Engineer: A phenylalanine on one of the target's helices sits among several binder side chains. The target is a DUF6922 domain-containing protein from Ignavibacteria, possibly just one domain of it, and the binder is a nanobody.

Target: MNKLSEKQKKYFWDCNFDELNFEDHKKFILIRLLTFADFEGIKFILKNYSAKEVNDYINSKGAMTLTHNNLCFWQKLTKYDELWEK

Starting nanobody: EVQLVESGGGLVQAGGSLRLSCAASGFTSSNRLMTWYRQAPGKEREWVAAIFSDGSTAYADSVKGRFTISRDNSKNTVYLQMNSLKPEDTAVYYCNVIEKTPSGPLLDYWGQGTQVTVSS

Predicted structure:
Amino acid sequence: MNKLSEKQKKYFWDCNFDELNFEDHKKFILIRLLTFADFEGIKFILKNYSAKEVNDYINSKGAMTLTHNNLCFWQKLTKYDELWEK
Amino acid sequence: EVQLVESGGGLVQAGGSLRLSCAASGFTSSNRLMTWYRQAPGKEREWVAAIFSDGSTAYADSVKGRFTISRDNSKNTVYLQMNSLKPEDTAVYYCNVIEKTPSGPLLDYWGQGTQVTVSS
């Protein structure tokens, strides 16, 4: 089941959104949403990803790909297991 | 019913200070992320400062050192102390809460917003 909806279309301006599928492109979608750090992206990540998988990304590549502001925010958010649905 | 009510906005000269309040009621969980966002004309709503359940905080780089988020749990109120205000801080400021009960869904709530205008 594709968890992406029209609410996420704005993040994917450079590809065919209709061909994106959450289960098939999970990592690509995560990377894109982390760089925006807007409310709808934060909510989507909390609902559909685990704190562990997000933490693994930001500790491996986050300092090189995210702004300092966004990196600090995600580092703190991943420490609160209680807010993540996964 | 969960309610968030912002107050404390207004007009202030550059270099001045304002203190925003977000009074919260109706929550069923202590597991909450409370965040101030702002939206300037023609721009996307962006996060500004957040306070987590354990009292730790995070700030956007543009406000770090000038703004302070704090919480009074006895009043269920979150504050944003804004010092050294700049014209670029002009925006509608929104209080946001994300909460989750252990077995329940993630829920989110917004206040109505309060206008902050900083004149040069």
């Amino acid at each position: 089941m594709n968890k992406l909806s029209e609410k996420q279309k704005k993040y994917f301006w450079d590809c065919n959104f209709d061909e994106l599928n959450f289960e098939d492109h999970k990592k690509f979608i995560l990377i894109r949403l982390l760089t925006f750090a807007d409310f709808e992206g934060i909510k989507f990540i909390l609902k559909n990803y685990s704190a562990k998988e997000v933490n693994d990304y930001i500790n491996s590549k986050g300092a090189m790909t995210l702004t300092h502001n966004n990196l600090c925010f995600w580092q703190k958010l991943t420490k609160y297991d209680e807010l993540w649905e996964k | 019913e969960v309610q968030l009510v912002e107050s404390g906005g207004g007009l202030v000269q550059a270099g001045g200070s304002l203190r925003l309040s977000c009074a919260a009621s109706g929550f069923t969980s202590s597991n909450r992320l409370m965040t101030w966002y702002r939206q300037a004309p023609g721009k996307e709503r962006e996060w500004v400062a957040a306070i987590f359940s354990d009292g730790s905080t995070a700030y956007a780089d543009s406000v770090k050192g000038r703004f302070t988020i704090s919480r009074d749990n006895s009043k269920n109120t979150v504050y944003l102390q804004m010092n050294s205000l700049k014209p670029e801080d002009t925006a509608v400021y929104y209080c946001n809460v994300i909460e989750k009960t252990p077995s329940g869904p993630l829920l989110d709530y917004w206040g109505q917003g309060t206008q902050v205008t900083v004149s040069s």

What surrounds that ring?

Analyst: Target Phe39 meets binder Tyr37, Asn96, Ile98, Asp108 and Trp110, numbered sequentially rather than by an antibody scheme. Elsewhere, binder Phe52 rests against target Lys76, Leu77 and Tyr80. All structures and binding effects here come from prediction, not laboratory measurement.

Engineer: What does S53Y do in CDR2?

Analyst: It is predicted to be severely damaging. Binder Ser53 only grazes target Tyr80, and with tyrosine the complex has no reliable placement. A large ring may not fit there.

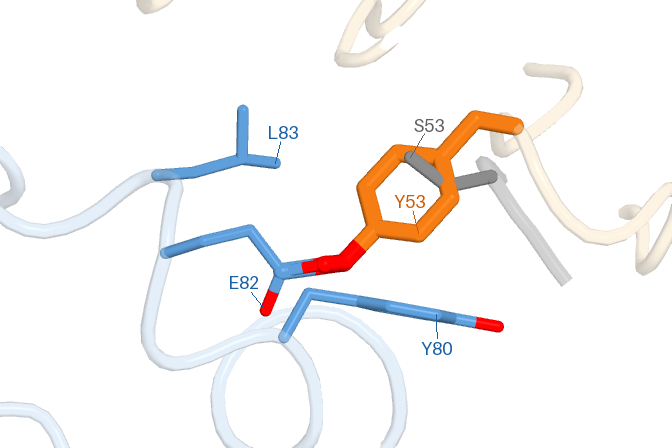
S53Y near target Tyr80, Glu82 and Leu83, with the old side chain gray, the new one orange and target residues blue. Only one of the repeated predictions is pictured each time, with dashes for its possible hydrogen bonds; the text follows the consensus of the predictions, so the two can differ.

Engineer: How about T57W/I98V/P105K?

Analyst: Predicted binding is reduced. Binder Trp57 loses threonine's backbone hydrogen bond to target Lys76, and the shorter Val98 keeps target Phe39 but no longer reaches Leu46. Binder Lys105, like the proline, just brushes target Glu85. Either loss could matter.

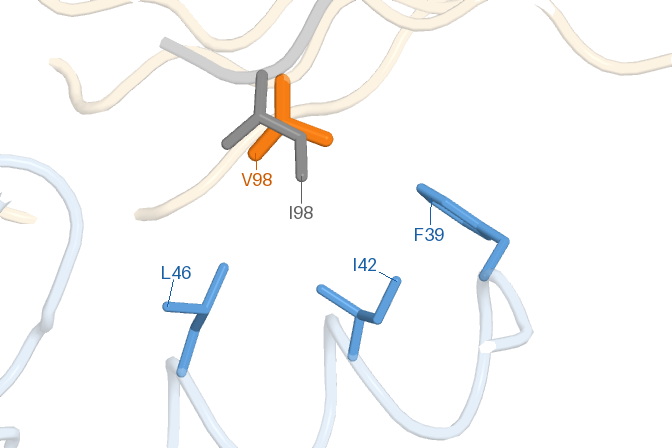
I98V with target Phe39, Ile42 and Leu46.

Engineer: And N31T/L33Q/A58G?

Analyst: The set is computed to be highly unfavorable, leaving no dependable pose. In CDR1, Asn31 originally leans on target Glu82 and Leu33 skims Leu77 and Leu83, while Ala58 in CDR2 lightly meets target Lys76. These modest contacts do not identify a cause.

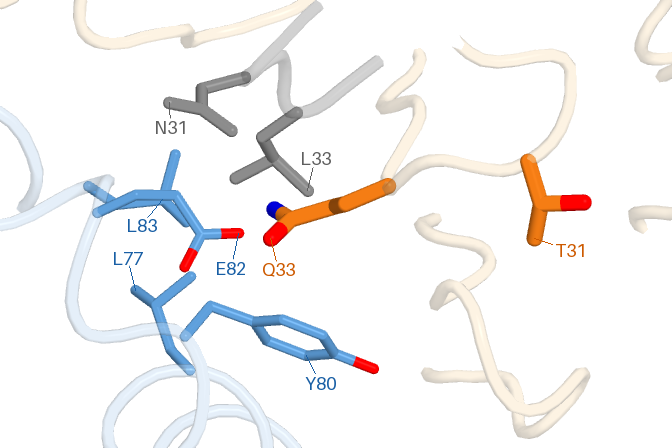
L33Q and N31T with target Leu77, Tyr80, Glu82 and Leu83.

Engineer: What comes of L33N/K100R/P102G?

Analyst: This trial is predicted to be beneficial and becomes the current lead. In CDR3, Lys100 lies along target Leu83, Trp84 and Glu85, whereas Arg100 forms a salt bridge with Glu85, a natural partner for its guanidinium group. Binder Asn33 grazes target Tyr80 and Leu83, and Gly102, like the proline, has no lasting contact.

Framework Glu44, Arg45 and Glu46 also engage target Asp38, Phe39 and Ala37, respectively, while binder Asn31 and Thr57 lose their contacts. No single replacement can take the credit.

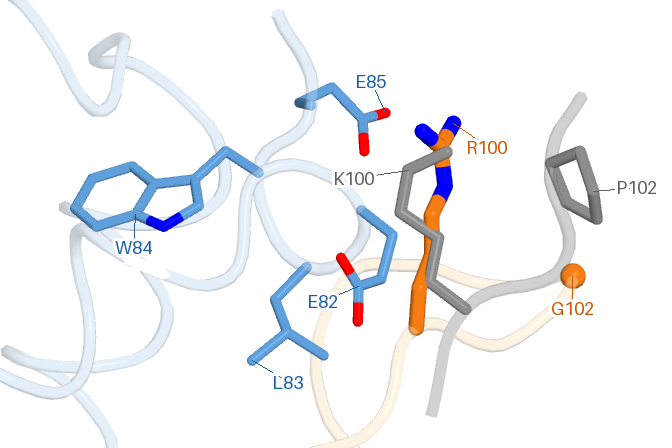
K100R and P102G with target Glu82, Leu83, Trp84 and Glu85.

Engineer: What about F52Y on that lead?

Analyst: It is predicted to weaken binding sharply. Binder Phe52 nestles among target Phe73, Lys76, Leu77 and Tyr80, but Tyr52 ends up against His68 in a different pose. The largely nonpolar patch may not accommodate the added hydroxyl.

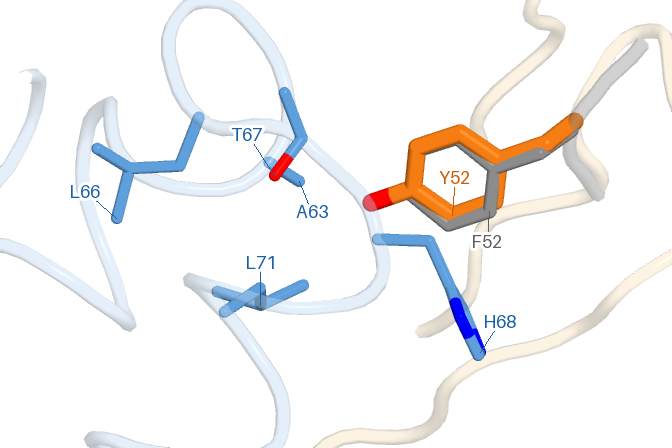
F52Y, with the old binder laid onto the new pose, beside target Ala63, Leu66, Thr67, His68 and Leu71.

Engineer: How does I98V/L106F fare?

Analyst: Predicted binding is greatly reduced, and the arrangement becomes uncertain. In the lead, binder Ile98 contacts target Leu77 and Leu83, and binder Leu106 covers target Phe39, Ile42, Lys43 and Leu46. Shrinking one side chain while enlarging the other may spoil their fit on this hydrophobic surface.

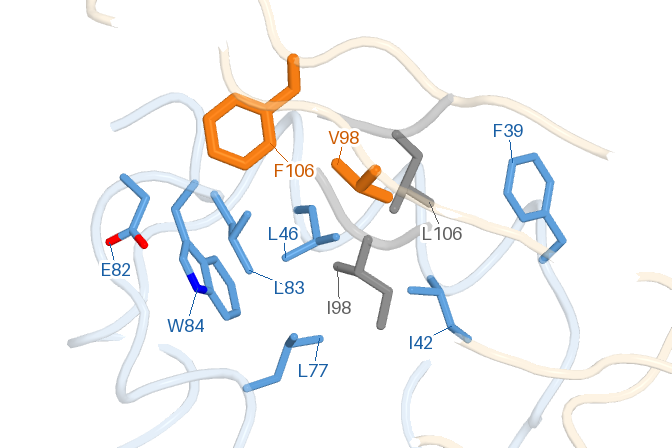
L106F and I98V, laid onto the earlier pose, with target Phe39, Ile42, Leu46, Leu77, Glu82, Leu83 and Trp84.

Engineer: What does the charge reversal E99R do?

Analyst: It is predicted to be advantageous and is carried forward. Binder Glu99 only brushes target Leu83, and Arg99 has no steady partner, although binder Asp54 gains a backbone hydrogen bond to target Tyr80. Positive charge might suit the nearby target Glu82 and Glu85, but no direct contact explains the gain.

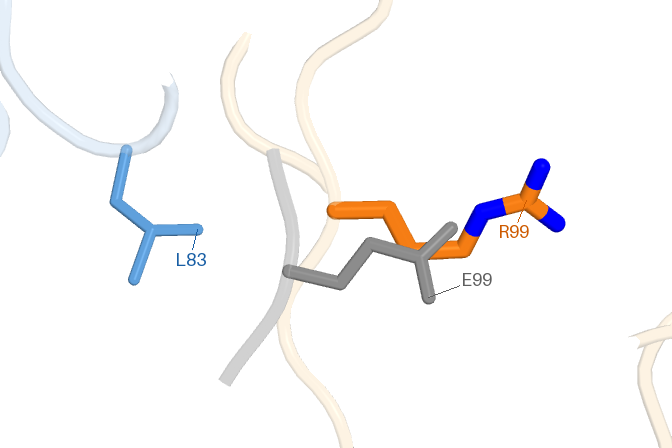
E99R with target Leu83.

Engineer: And A50P/S56Y/Y59M in CDR2?

Analyst: That combination is computed to be unfavorable. Binder Pro50 still meets target Phe73, but Tyr56 lies against target Lys76 without serine's hydrogen bond. Binder Met59 gains a backbone hydrogen bond to target Asn69, and binder Asp54 trades its backbone bond to Tyr80 for a salt bridge with Lys76. Binder Ala58 and Asp61 also lose contacts, so the gains apparently fall short.

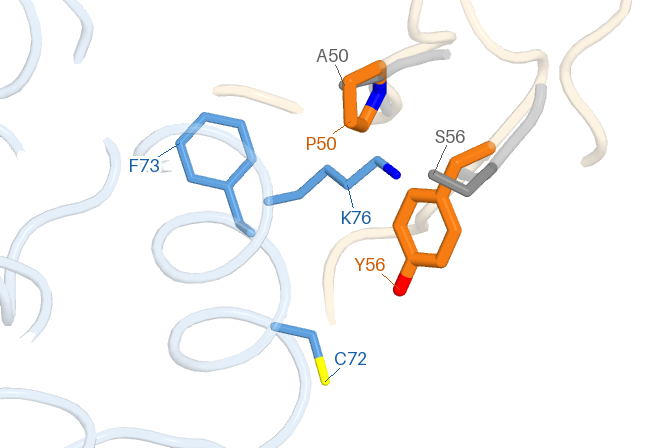
S56Y and A50P with target Cys72, Phe73 and Lys76.

Engineer: What happens with I98K?

Analyst: It is predicted to be strongly deleterious, with no trustworthy pose. Binder Ile98 now sits against target Phe39 and Leu83, and placing a charge between those nonpolar residues is probably costly.

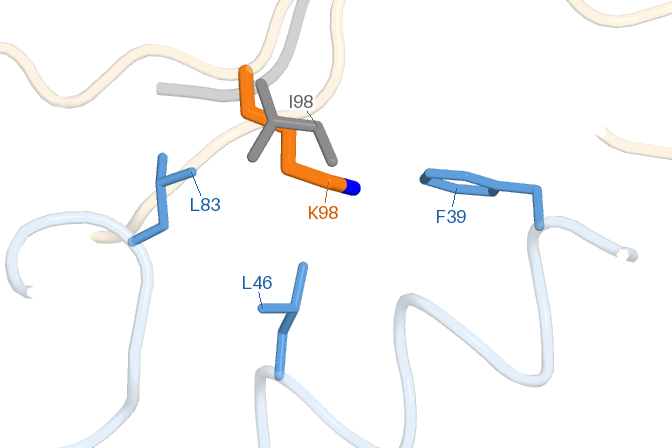
I98K, laid onto the earlier pose, with target Phe39, Leu46 and Leu83.

Engineer: How about A58V/L106Y?

Analyst: The pair is predicted to weaken binding. Binder Val58 adds target Cys72 to alanine's contact with Phe73, but binder Ala50 loses that ring. Binder Tyr106 gives up leucine's hold on target Leu46 and Lys47 and finds no steady substitute. Both aromatics tried at 106 accompany setbacks, though neither is tested alone.

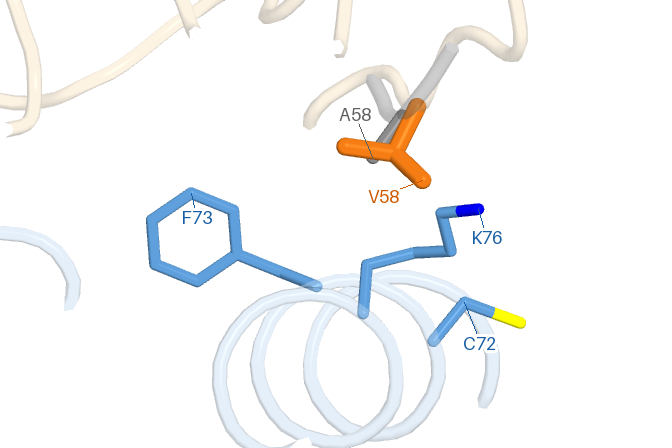
A58V with target Cys72, Phe73 and Lys76.

Engineer: What is the effect of A58I/R100Q?

Analyst: Predicted binding is much reduced, and no clear docking emerges. Isoleucine may crowd target Phe73 where binder Ala58 fits. Neutral glutamine also cannot reproduce binder Arg100's salt bridge to target Glu85, and may lose its hydrogen bond to the Leu83 backbone.

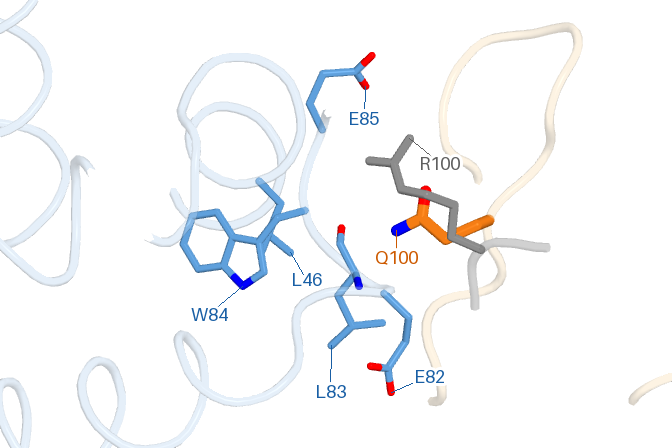
R100Q, laid onto the earlier pose, with target Leu46, Glu82, Leu83, Trp84 and Glu85.

Engineer: And D54L/Y59G/I98A?

Analyst: Together they are predicted to be very damaging, leaving the binder's position unresolved. In the lead, Asp54 makes a backbone hydrogen bond to target Tyr80, Tyr59 grazes target Asn69, and Ile98 spans target Phe39 and Leu83. Alanine could leave a gap there and glycine could loosen CDR2, but the effects cannot be separated.

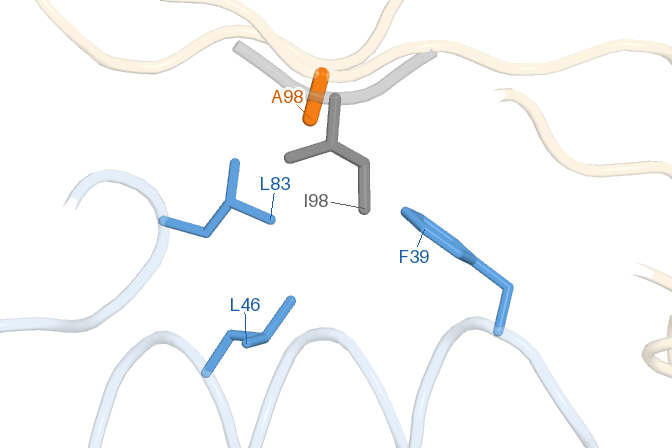
I98A, laid onto the earlier pose, with target Phe39, Leu46 and Leu83.

Engineer: What about F52D?

Analyst: The replacement is computed to be deeply unfavorable, without a credible pose. Binder Phe52 covers target Lys76, Leu77 and Tyr80. Aspartate could in principle pair with the lysine, but it removes the broad nonpolar face this patch seems to need.

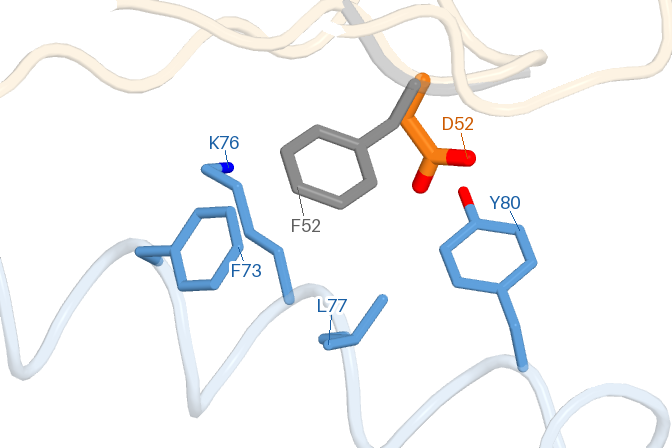
F52D, laid onto the earlier pose, with target Phe73, Lys76, Leu77 and Tyr80.

Engineer: And F52L at the same position?

Analyst: Leucine is also predicted to be severely deleterious, again with no settled complex. Hydrophobicity alone appears insufficient against target Lys76, Leu77 and Tyr80. Taken with tyrosine and aspartate, this suggests a need for a flat ring with no polar tip.

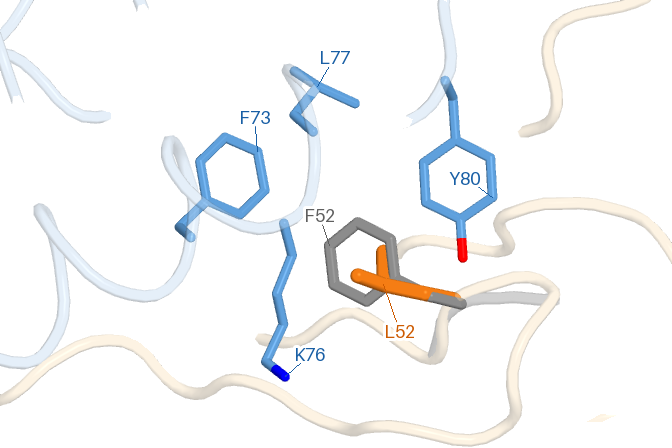
F52L, laid onto the earlier pose, with target Phe73, Lys76, Leu77 and Tyr80.

Engineer: How does D54S/S56T turn out?

Analyst: It is predicted to weaken binding drastically, and the pose becomes unreliable. Binder Asp54 and Ser56 ordinarily hydrogen-bond to target Tyr80 and Lys76, respectively. Threonine keeps a hydroxyl, so its extra methyl or the loss of aspartate may disturb the CDR2 turn.

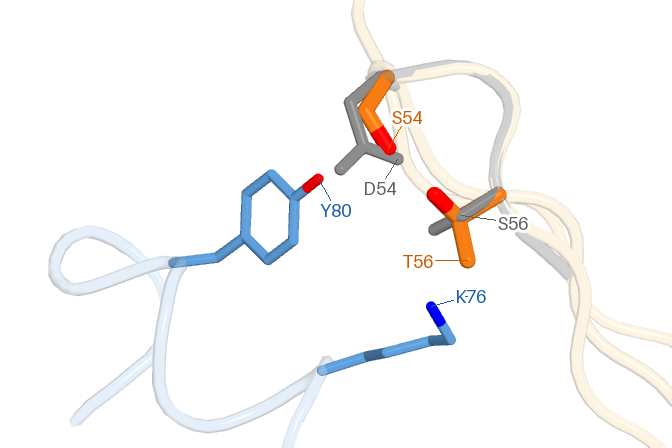
S56T and D54S, laid onto the earlier pose, with target Lys76 and Tyr80.

Engineer: What does N33F/I98M do?

Analyst: Predicted binding is essentially unchanged, so the current lead stays. Binder Phe33 extends asparagine's contact with target Tyr80 to Phe73, Leu77 and Leu83, and adds a backbone hydrogen bond. Binder Met98 reaches target Lys43 and Leu46 as well as Phe39 and Leu83. However, binder Phe52 loses Tyr80 and Asp54 loses its backbone bond there, perhaps canceling the gains.

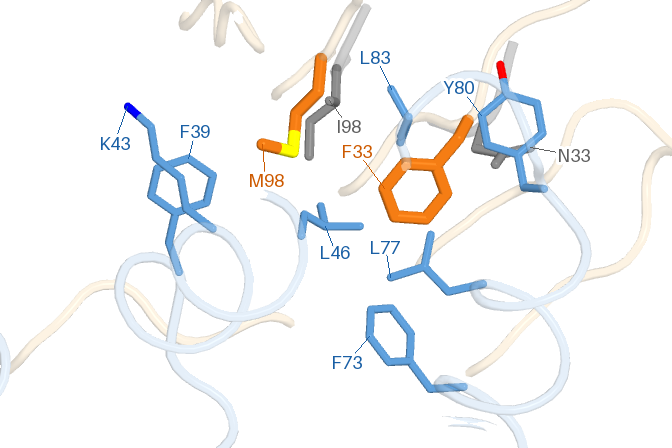
N33F and I98M with target Phe39, Lys43, Leu46, Phe73, Leu77, Tyr80 and Leu83.

Engineer: And N33L/I98L/R100K?

Analyst: This set is predicted to be neutral and is not kept. Binder Leu33 adds target Leu83 and a backbone hydrogen bond to Tyr80, while Leu98 preserves isoleucine's partners. Binder Lys100 lies along target Glu82 through Glu85 without arginine's salt bridge, so that bridge appears dispensable in this combination.

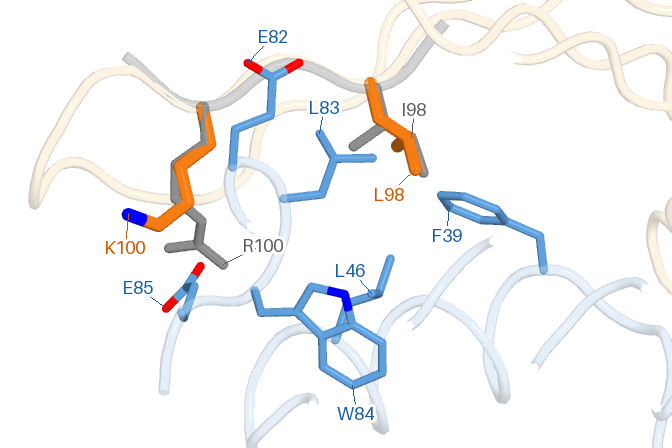
R100K and I98L with target Phe39, Leu46, Glu82, Leu83, Trp84 and Glu85.

Engineer: What about Y59F/D108Y?

Analyst: Predicted binding is improved, and both replacements are kept. Binder Tyr108 gives up aspartate's salt bridge to target Lys43 but rests against both Phe39 and Lys43, plausibly using its ring to cover their nonpolar parts. Binder Phe59 makes a backbone hydrogen bond to target Asn69, which tyrosine only skims. Framework Trp47 and Lys64 gain contacts with target Ile42 and Asn69, although binder Ile98 leaves Phe39. Neither replacement is isolated.

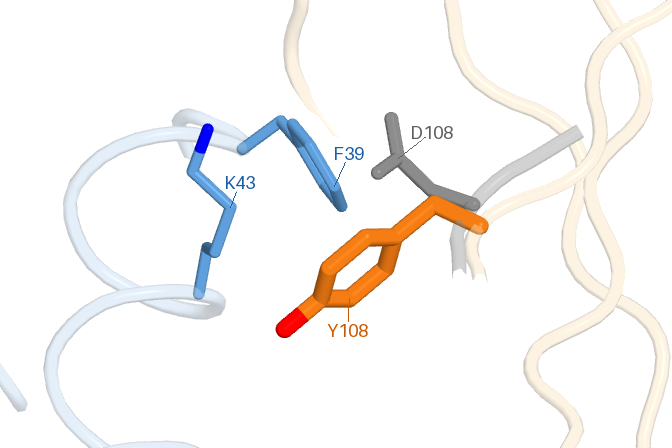
D108Y with target Phe39 and Lys43.

Engineer: Which design comes out best overall?

Analyst: The one carrying L33N/Y59F/E99R/K100R/P102G/D108Y. Its predicted binding is greatly improved over the start, and its interface is modelled with confidence.

Final nanobody: EVQLVESGGGLVQAGGSLRLSCAASGFTSSNRNMTWYRQAPGKEREWVAAIFSDGSTAFADSVKGRFTISRDNSKNTVYLQMNSLKPEDTAVYYCNVIRRTGSGPLLYYWGQGTQVTVSS

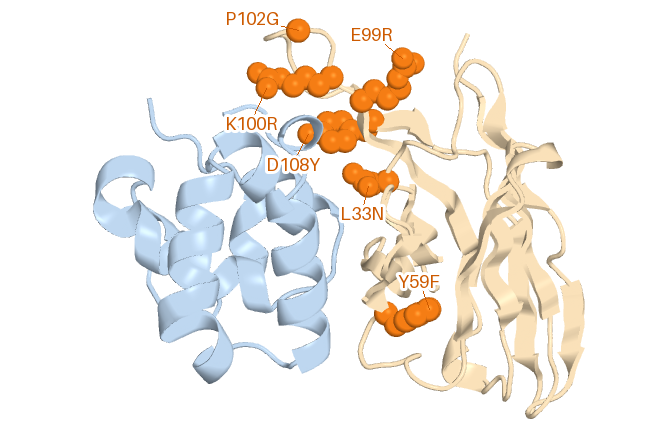
The whole final complex, with the target pale blue, the binder pale orange and side chains that differ from the start as orange spheres.

Engineer: So what does this target want from a binder?

Analyst: The predictions favor aromatic cover for target Phe39, supplied by binder Tyr37, Tyr108 and Trp110. Framework Trp47 meets target Ala37, Ile42 and Phe73, while binder Glu44 pairs with target Lys10, and binder Asp61 and Lys64 hydrogen-bond to target Asn69.

The clearest preference is phenylalanine at binder position 52, against target Lys76, Leu77 and Tyr80. Around it, the predictions favor a small Ser53 and, less certainly, keeping Asp54, Ser56 and Ala58. In CDR3, they favor a sizable nonpolar residue at 98, arginine over glutamate at 99, a positive side chain at 100 facing target Glu85, and leucine at 106 against target Leu46.

They argue against tyrosine, aspartate or leucine at 52, tyrosine at 53 and lysine at 98. Shortening 98 or putting an aromatic at 106 also looks risky, though that evidence comes only from combined replacements.